Engineer: The target is GTPase activating protein homolog 4 (mgp4) from Dictyostelium discoideum.

Target sequence: IPIEEIMFKQKSKFPNLDIPYILVLLVNLIKKLDNGMGMKTEGIFRIPGHTSEVNALKKLINEQGEYQFPPDLYSIHPIASLLKLWLREMPQPLIPNYVYDKSLECQSIEEFIVFFKFLPASNQKIITYLAGFLNELVQPDNVVTSKMNLDNVAMVFAPSFLRCDSQDMILANVDREKTLVKLIIEGYLKLS

Starting nanobody, numbered sequentially along the chain: EVQLVESGGGLVQPGGSLRLSCAASGFTFSDYAMGWFRQAPGQEREFVALITWSGGSTDYSDSAKGRFTISRDNAKNTVYLQMNSLKPEDTGVYFCAASRDYYTEGDFYDYWGQGTQVTVSS

Modelled complex:
């Protein structure tokens, strides 16, 4: 369902939260699990969670109507996989199609900000939240153990931020999408 | 031009083995996760196996676990599916697919081969 509908439906339970609760839940689980060392997990966001576990997590969220996860029942990889998958399954990408071509022309975070400020408020807040999390994820203290540097993270998250709707341009845009996501992660402090 | 070309299908008796290959060209193979899917006549295409970019991680459908092994050779731009202990319900057209991330949902894969037929029958 669209981001705006998600925010409307969650308002009664989470009136002060300005992004979808599921994102906060999954990010907090990643940070809290493994005695607070979840972001240091080797291959995080690159190693897939087992399909059965990811599907069980999705079903739990959909059936309960509330985003409640028992933290000790789940490992890092299914949670990381679900975060990317949830973003990928949204009806519209975080960076809307109407700015896709313009966003790929950016050579700096400052160029991105020019149109970022005109995106829907929910998109702005979600992008800023994720960029901050990903920036923390790629800090050297985490990367030495996780082996997931900025380039790796940008590559695997590009499909979660952007969608090319032209089949003949998908290959041509792979590096450009990765570069844009790197700019967003590196420059996240300037987004707010 | 991106191409994915499957080979190695055929007719095999129950309990037998086949090894499928998928040759890739037209893109940087090592930047893509690869998947195998299959489709029986009149049915939806279903996930069989996936493998990450370097080959370091794999996952399988419940029906494939323990019998099928996905692998890749990035130097040869080829992904493989070793199928052992084949059963009649494994019959179908097998497709390889490429995506920039790993998925079990076929709709998220960017490129597809034309498929190779596998028939398991006495």
């Amino acid at each position: 369902i669209p981001i705006e509908e998600i925010m409307f439906k969650q308002k009664s339970k989470f009136p002060n939260l300005d992004i979808p609760y599921i994102l906060v839940l999954l990010v907090n689980l990643i940070k809290k699990l493994d005695n607070g060392m979840g972001m240091k997990t080797e291959g995080i966001f690159r190693i897939p969670g087992h399909t059965s576990e990811v599907n069980a997590l999705k079903k739990l969220i959909n059936e309960q109507g509330e985003y409640q996860f028992p933290p000790d029942l789940y490992s890092i990889h299914p949670i990381a996989s679900l975060l990317k998958l949830w973003l990928r399954e949204m009806p519209q990408p975080l960076i809307p199609n109407y700015v896709y071509d313009k966003s790929l022309e950016c050579q700096s975070i400052e160029e991105f900000i020019v149109f970022f400020k005109f995106l829907p408020a929910s998109n702005q807040k979600i992008i800023t939240y994720l960029a901050g999390f990903l920036n923390e994820l790629v800090q050297p203290d985490n990367v030495v153990t996780s082996k997931m540097n900025l380039d790796n993270v940008a590559m695997v998250f590009a499909p979660s931020f952007l969608r090319c709707d032209s089949q003949d341009m998908i290959l041509a845009n792979v590096d450009r999408e990765k570069t844009l996501v790197k700019l967003i992660i590196e420059g996240y402090l300037k987004l707010s | 031009e991106v191409q994915l070309v499957e080979s190695g299908g055929g007719l095999v008796q129950p309990g037998g083995s086949l090894r499928l290959s998928c040759a890739a060209s037209g893109f940087t193979f090592s930047d893509y996760a690869m998947g195998w899917f299959r489709q029986a006549p009149g049915q939806e295409r279903e996930f069989v196996a996936l493998i990450t970019w370097s080959g370091g991680s794999t996952d399988y459908s419940d029906s494939a676990k323990g019998r099928f092994t996905i692998s890749r050779d990035n130097a040869k731009n080829t992904v493989y599916l070793q199928m052992n202990s084949l059963k009649p319900e494994d019959t179908g057209v097998y497709f390889c697919a490429a995506s920039r991330d790993y998925y079990t949902e076929g709709d998220f894969y960017d490129y597809w081969g034309q498929g190779t037929q596998v028939t398991v029958s006495s």

Analyst: All structures and binding effects here are computed, and confirming them would take experiments.

Engineer: What do T52S and F108W do to the starting design?

Analyst: The variant scores far below it. Originally, CDR2 Thr52 rests on target Pro48, and CDR3 Phe108 lies against target Leu85, Arg88 and Glu89. Tryptophan may be too bulky there, but the variant cannot be placed reliably, so its contacts are unknown. The start remains the working design.

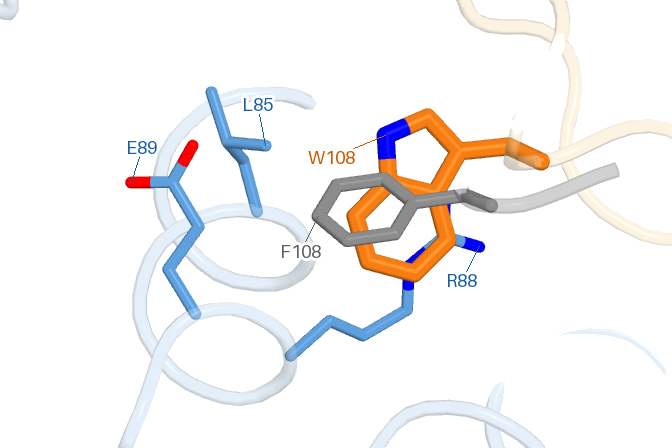
F108W beside target Leu85, Arg88 and Glu89, with the old side chain gray, the new one orange and target residues blue. These views use one predicted model apiece and draw its polar contacts as dashes; a bond that most other predictions lack is treated as absent in the text.

Engineer: What about T52S with L50F?

Analyst: That scores slightly below the working design and is dropped. In CDR2, Phe50 meets target Pro48, which leucine only grazed, while Ser52 nearly loses it. Since T52S is compatible with a modest loss here, F108W is the likelier cause of the earlier collapse.

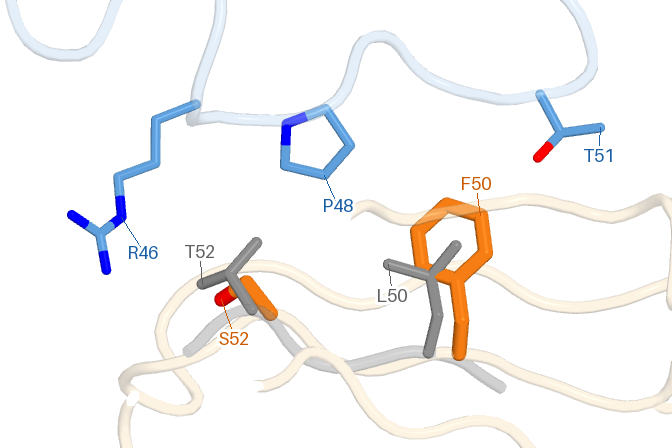
L50F and T52S near target Arg46, Pro48 and Thr51.

Engineer: And L50F with Y103W?

Analyst: It scores about the same, so neither is kept. Phe50 again covers target Pro48. In CDR3, Tyr103 touched only target Arg88, whereas tryptophan also reaches Lys84 and Leu85. However, binder Tyr102 loses its packing against target Arg46 and Ile47, which may offset the gain.

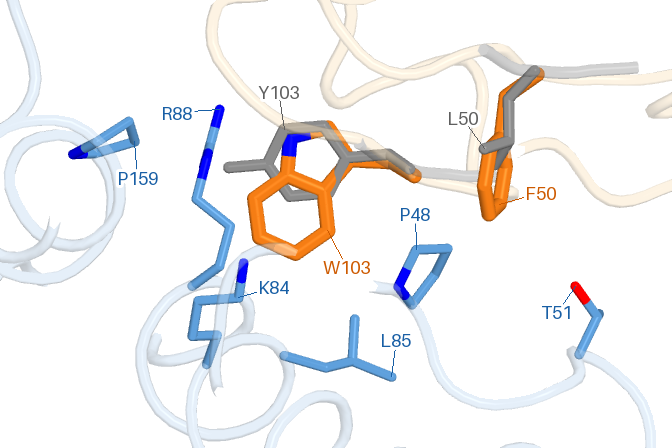
Y103W and L50F with target Pro48, Lys84, Leu85 and Arg88.

Engineer: How do S54D and G55S fare?

Analyst: They give a slightly better predicted binder, which becomes the working design. Neither CDR2 position had a lasting contact, and Ser55 still has none, but Asp54 forms a salt bridge with target Arg46. That charge pairing plausibly helps, though the mutations are not separated.

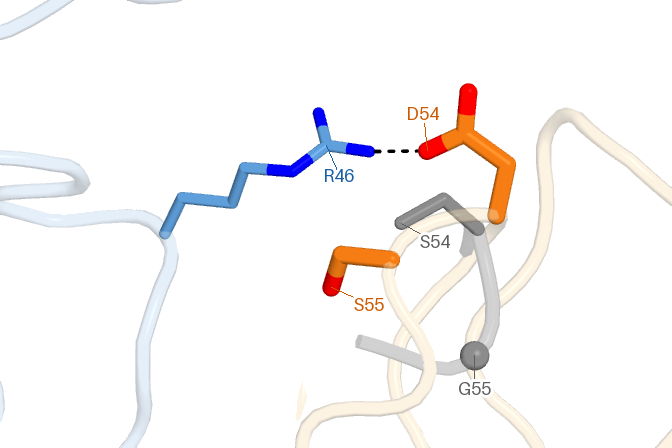
S54D and G55S beside target Arg46.

Engineer: Suppose we add L50F, S57E and T104M.

Analyst: The variant is level with the working design, which stays. Phe50 adds target Thr51, and CDR3 Met104 extends from Thr51 to target Asn55. In CDR2, Glu57 keeps serine's contact with target Pro48, adds Ile47 and pairs with Arg46. Binder Asp54 loses its own bridge to that arginine, so one salt bridge seems simply to replace another.

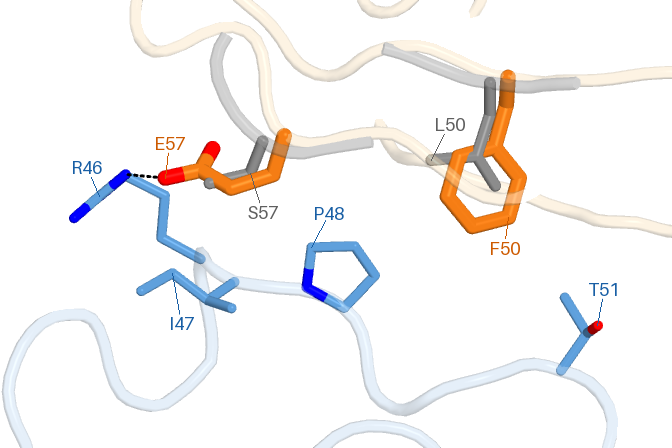
S57E and L50F with target Arg46, Ile47, Pro48 and Thr51.

Engineer: What happens with A33S and L50F?

Analyst: This variant scores above the working design, and both mutations carry forward. Ser33 in CDR1 makes no stable contact, and Phe50 sits on target Pro48, as leucine now did. Elsewhere, binder Val2, Tyr32 and Tyr111 gather on target Leu171. Burying that hydrophobic side chain may help, but neither mutation can take sole credit.

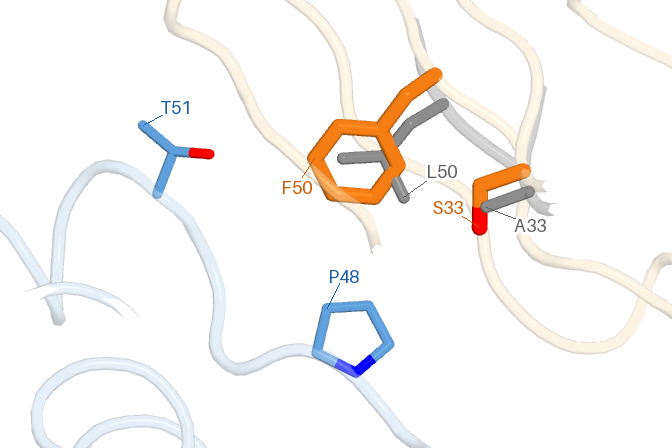
L50F and A33S with target Pro48 and Thr51.

Engineer: How about S33A, S55R and S57E?

Analyst: Predicted binding is essentially unchanged, and the working design stands. Position 33 stays out of contact. Glu57 gains a salt bridge to target Arg46, but Arg55, unlike serine, presses a positive charge against that same residue. Attraction and repulsion may cancel.

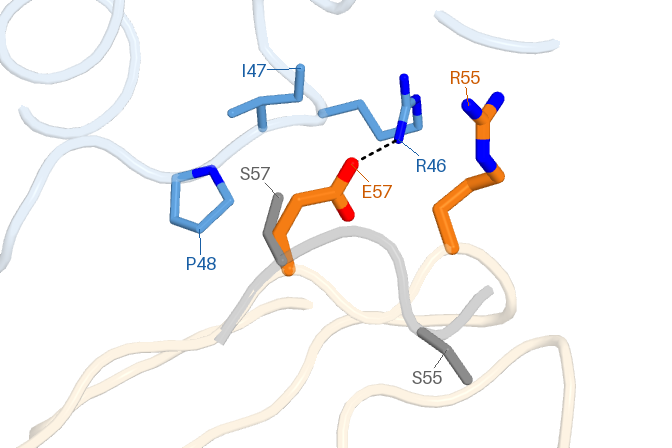
S57E and S55R near target Arg46, Ile47 and Pro48.

Engineer: And S33A and S57E with E105P?

Analyst: That is probably a poorer predicted binder, and it is set aside. The nanobody shifts on the target, with position 57 moving from target Pro48 to Ile47. Neither glutamate nor proline at 105 holds a contact, so proline might act by constraining the CDR3 backbone.

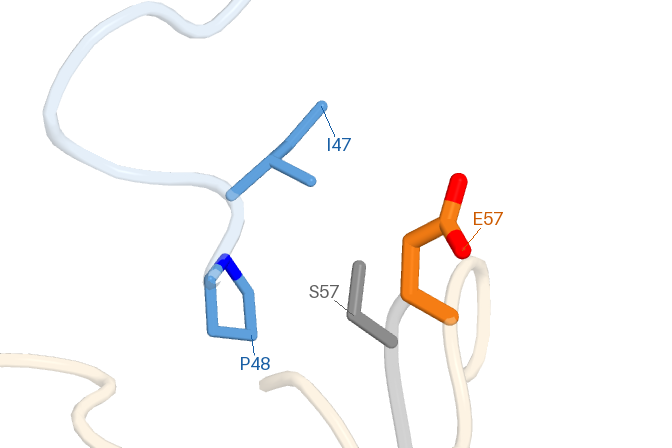
S57E beside target Ile47 and Pro48.

Engineer: What if S33A and S57E come with F50W?

Analyst: The variant scores below the working design and is dropped. Positions 50 and 57 both retain target Pro48, and Trp50 even adds a hydrogen bond to target Thr51. The contacts do not explain the loss, although the larger ring is a suspect.

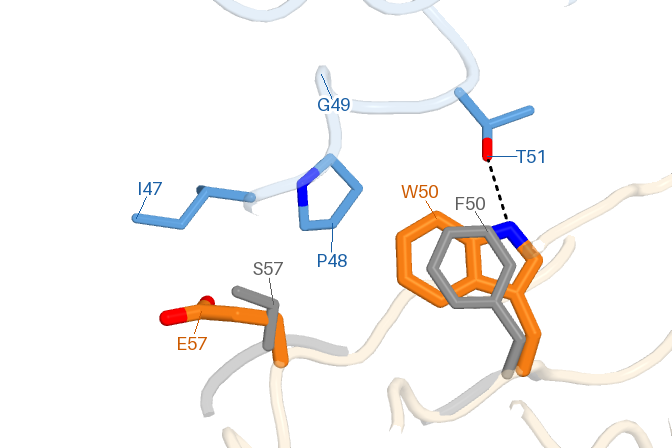
F50W and S57E with target Ile47, Pro48, Gly49 and Thr51.

Engineer: Then T28I with S33A and S57E?

Analyst: It roughly ties, so nothing changes. Ile28 in CDR1 finds no steady partner, just like threonine. Glu57 spreads from target Pro48 onto Ile47, with no net benefit in this combination.

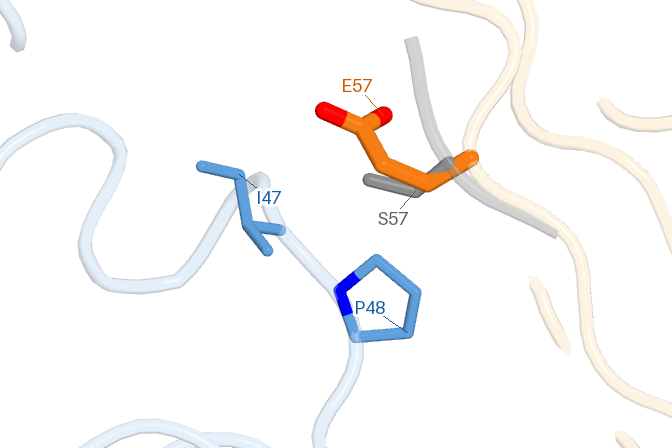
S57E with target Ile47 and Pro48.

Engineer: What do S33A and Y103W give?

Analyst: A poorer predicted binder, which is not kept. Trp103 again spans target Lys84, Leu85 and Arg88, where tyrosine met only Arg88, and Ala33 makes no contact. Either mutation could be responsible, but the wider footprint of tryptophan has now twice come without an improvement.

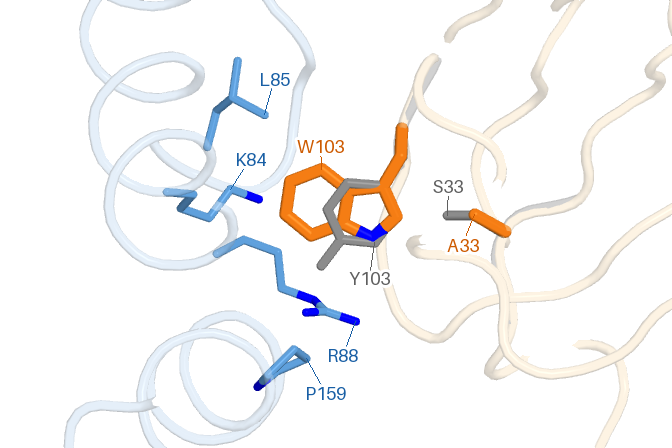
Y103W and S33A with target Lys84, Leu85, Arg88 and Pro159.

Engineer: How does the combination T28R, S33A, S57E and K65R do?

Analyst: It scores above the working design, and all four mutations are adopted. Arg28 reaches target Asp175 for a salt bridge where threonine had no partner. Glu57 lies on target Ile47 and Pro48, while Ala33 and framework Arg65 stay clear. The similar variant with Ile28 and Lys65 only tied, which points to the new bridge, though K65R may contribute.

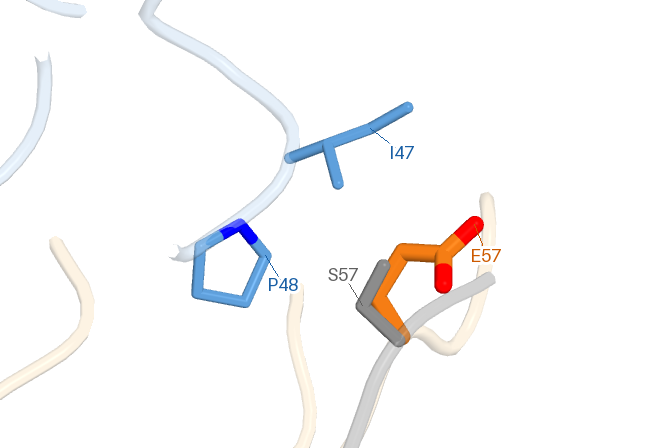
S57E next to target Ile47 and Pro48.

Engineer: What about D110L and Y111L?

Analyst: The result is a far poorer predicted binder, so both are discarded. At this end of CDR3, Leu110 keeps target Ile170 but loses the backbone hydrogen bond that Asp110 made to target Gln167. Tyr111 covered target Ile170 and Leu171, whereas leucine only brushes Leu171. This patch appears to need a particular shape as well as hydrophobicity.

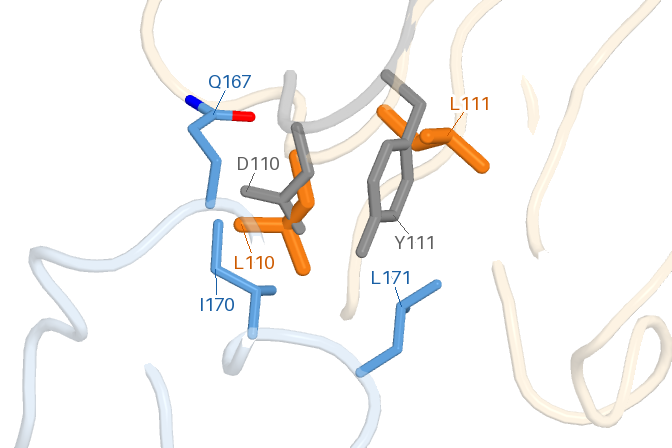
D110L and Y111L with target Gln167, Ile170 and Leu171.

Engineer: And R65K with R100M?

Analyst: That falls far below the working design and is rejected. Met100 in CDR3 still touches target Val174 but cannot replace arginine's salt bridge to target Glu177. Position 65 has no contact either way, so the lost charge pair is the likelier cause.

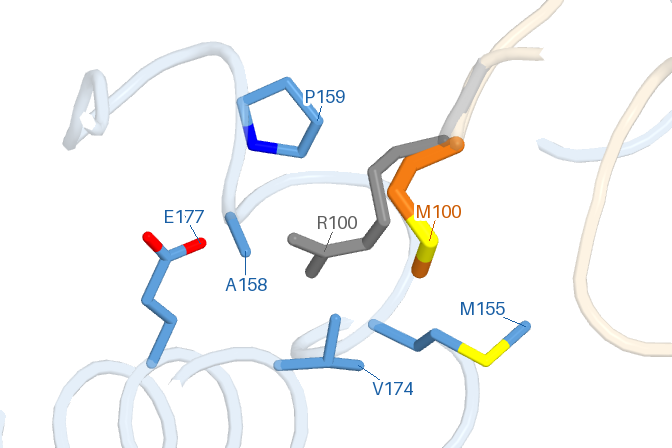
R100M among target Met155, Pro159, Val174 and Glu177.

Engineer: What does S55E do alone?

Analyst: It probably scores below the working design, so serine stays. Ser55 by now hydrogen-bonds to target Arg46, and glutamate substitutes packing and a salt bridge. With binder Asp54 and Glu57 nearby, a third acid may crowd the loop with negative charge.

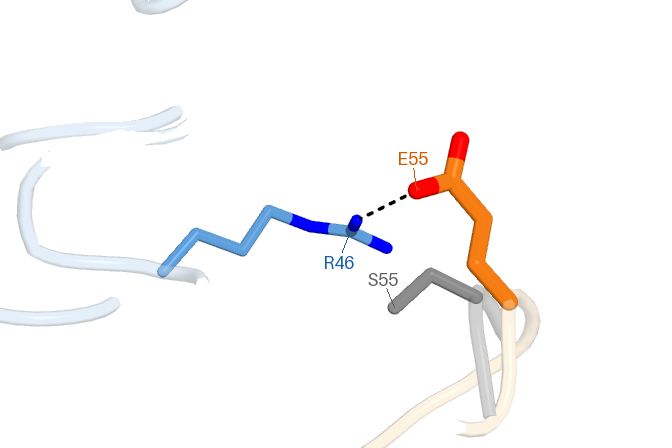
S55E beside target Arg46.

Engineer: How about S30D, Y32W and S99A?

Analyst: This is a better predicted binder and becomes the working design. CDR1 Trp32 rests on target Leu171 as tyrosine did, perhaps covering it more fully, and binder Tyr102 gains packing against target Ser81. Positions 30 in CDR1 and 99 in CDR3 have no stable contacts before or after, though they could influence loop shape. The credit cannot be divided.

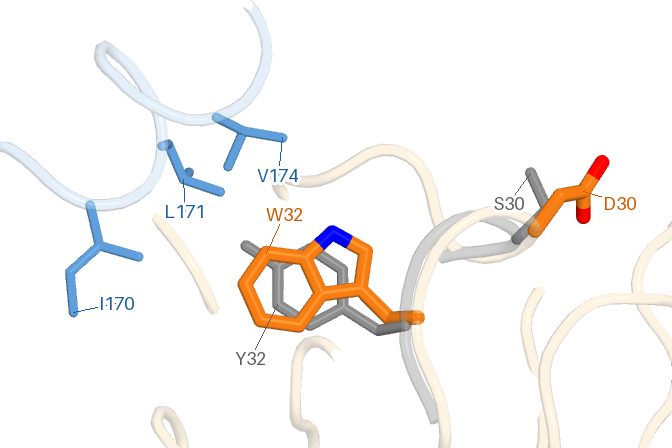
Y32W and S30D with target Ile170, Leu171 and Val174.

Engineer: What is the effect of Y102T?

Analyst: The variant scores below the working design, so tyrosine is retained. Its ring in CDR3 lies against target Ile47, Pro48 and Ser81, and it hydrogen-bonds to Ser81. Threonine hardly reaches Pro48 and seems too short to fill that space. Binder Val2 and Trp32 also lose target Leu171.

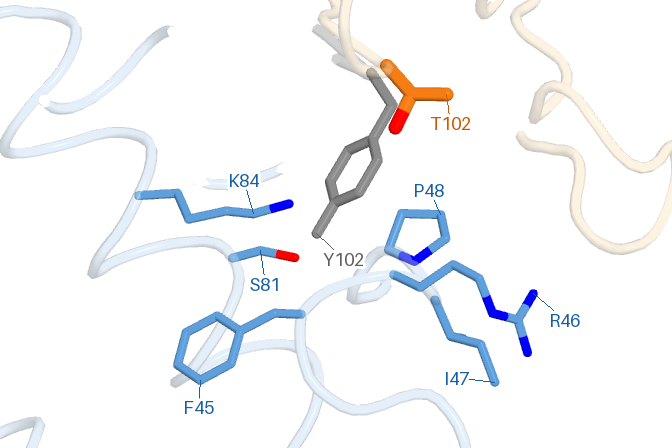
Y102T among target Ile47, Pro48, Ser81 and Lys84.

Engineer: Which design comes out best overall?

Analyst: The one carrying T28R, S30D, Y32W, L50F, S54D, G55S, S57E, K65R and S99A. It scores far above the start, with a confidently modelled interface.

Final sequence: EVQLVESGGGLVQPGGSLRLSCAASGFRFDDWAMGWFRQAPGQEREFVAFITWDSGETDYSDSARGRFTISRDNAKNTVYLQMNSLKPEDTGVYFCAAARDYYTEGDFYDYWGQGTQVTVSS

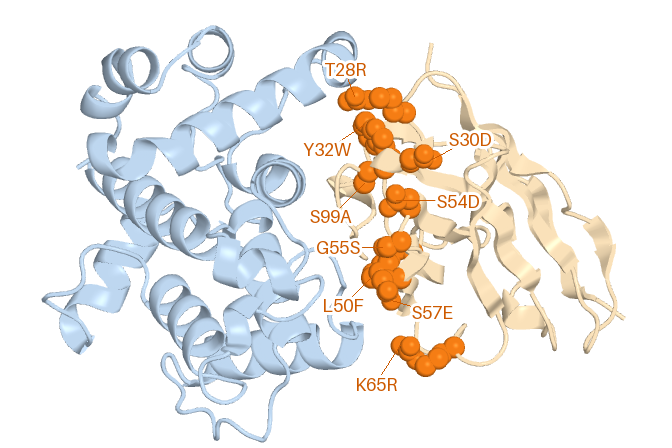
The final complex, with the target pale blue, the binder pale orange and side chains that differ from the start as orange spheres.

Engineer: So what does this target want from a binder?

Analyst: The predictions favor a CDR3 with positive Arg100 facing target Glu177, acidic Asp101 facing target Lys84, and aromatic Tyr102 between target Pro48 and Ser81. They favor aromatic cover for target Leu171 from binder Phe27, Trp32 and Tyr111, with Asp110 keeping its backbone bond to target Gln167.

In CDR2, Phe50 and Thr52 suit target Pro48, while Trp53, acidic Asp54 and small, polar Ser55 surround target Arg46. Binder Arg28 accompanies a gain, but its salt bridge is not among the final contacts.

The predictions argue against removing the charge at binder position 100, shrinking 102, or putting leucines at both 110 and 111. Variants with tryptophan at 50, 103 or 108, or a long charged side chain at 55, tie at best, so additional contacts alone do not make a better predicted binder.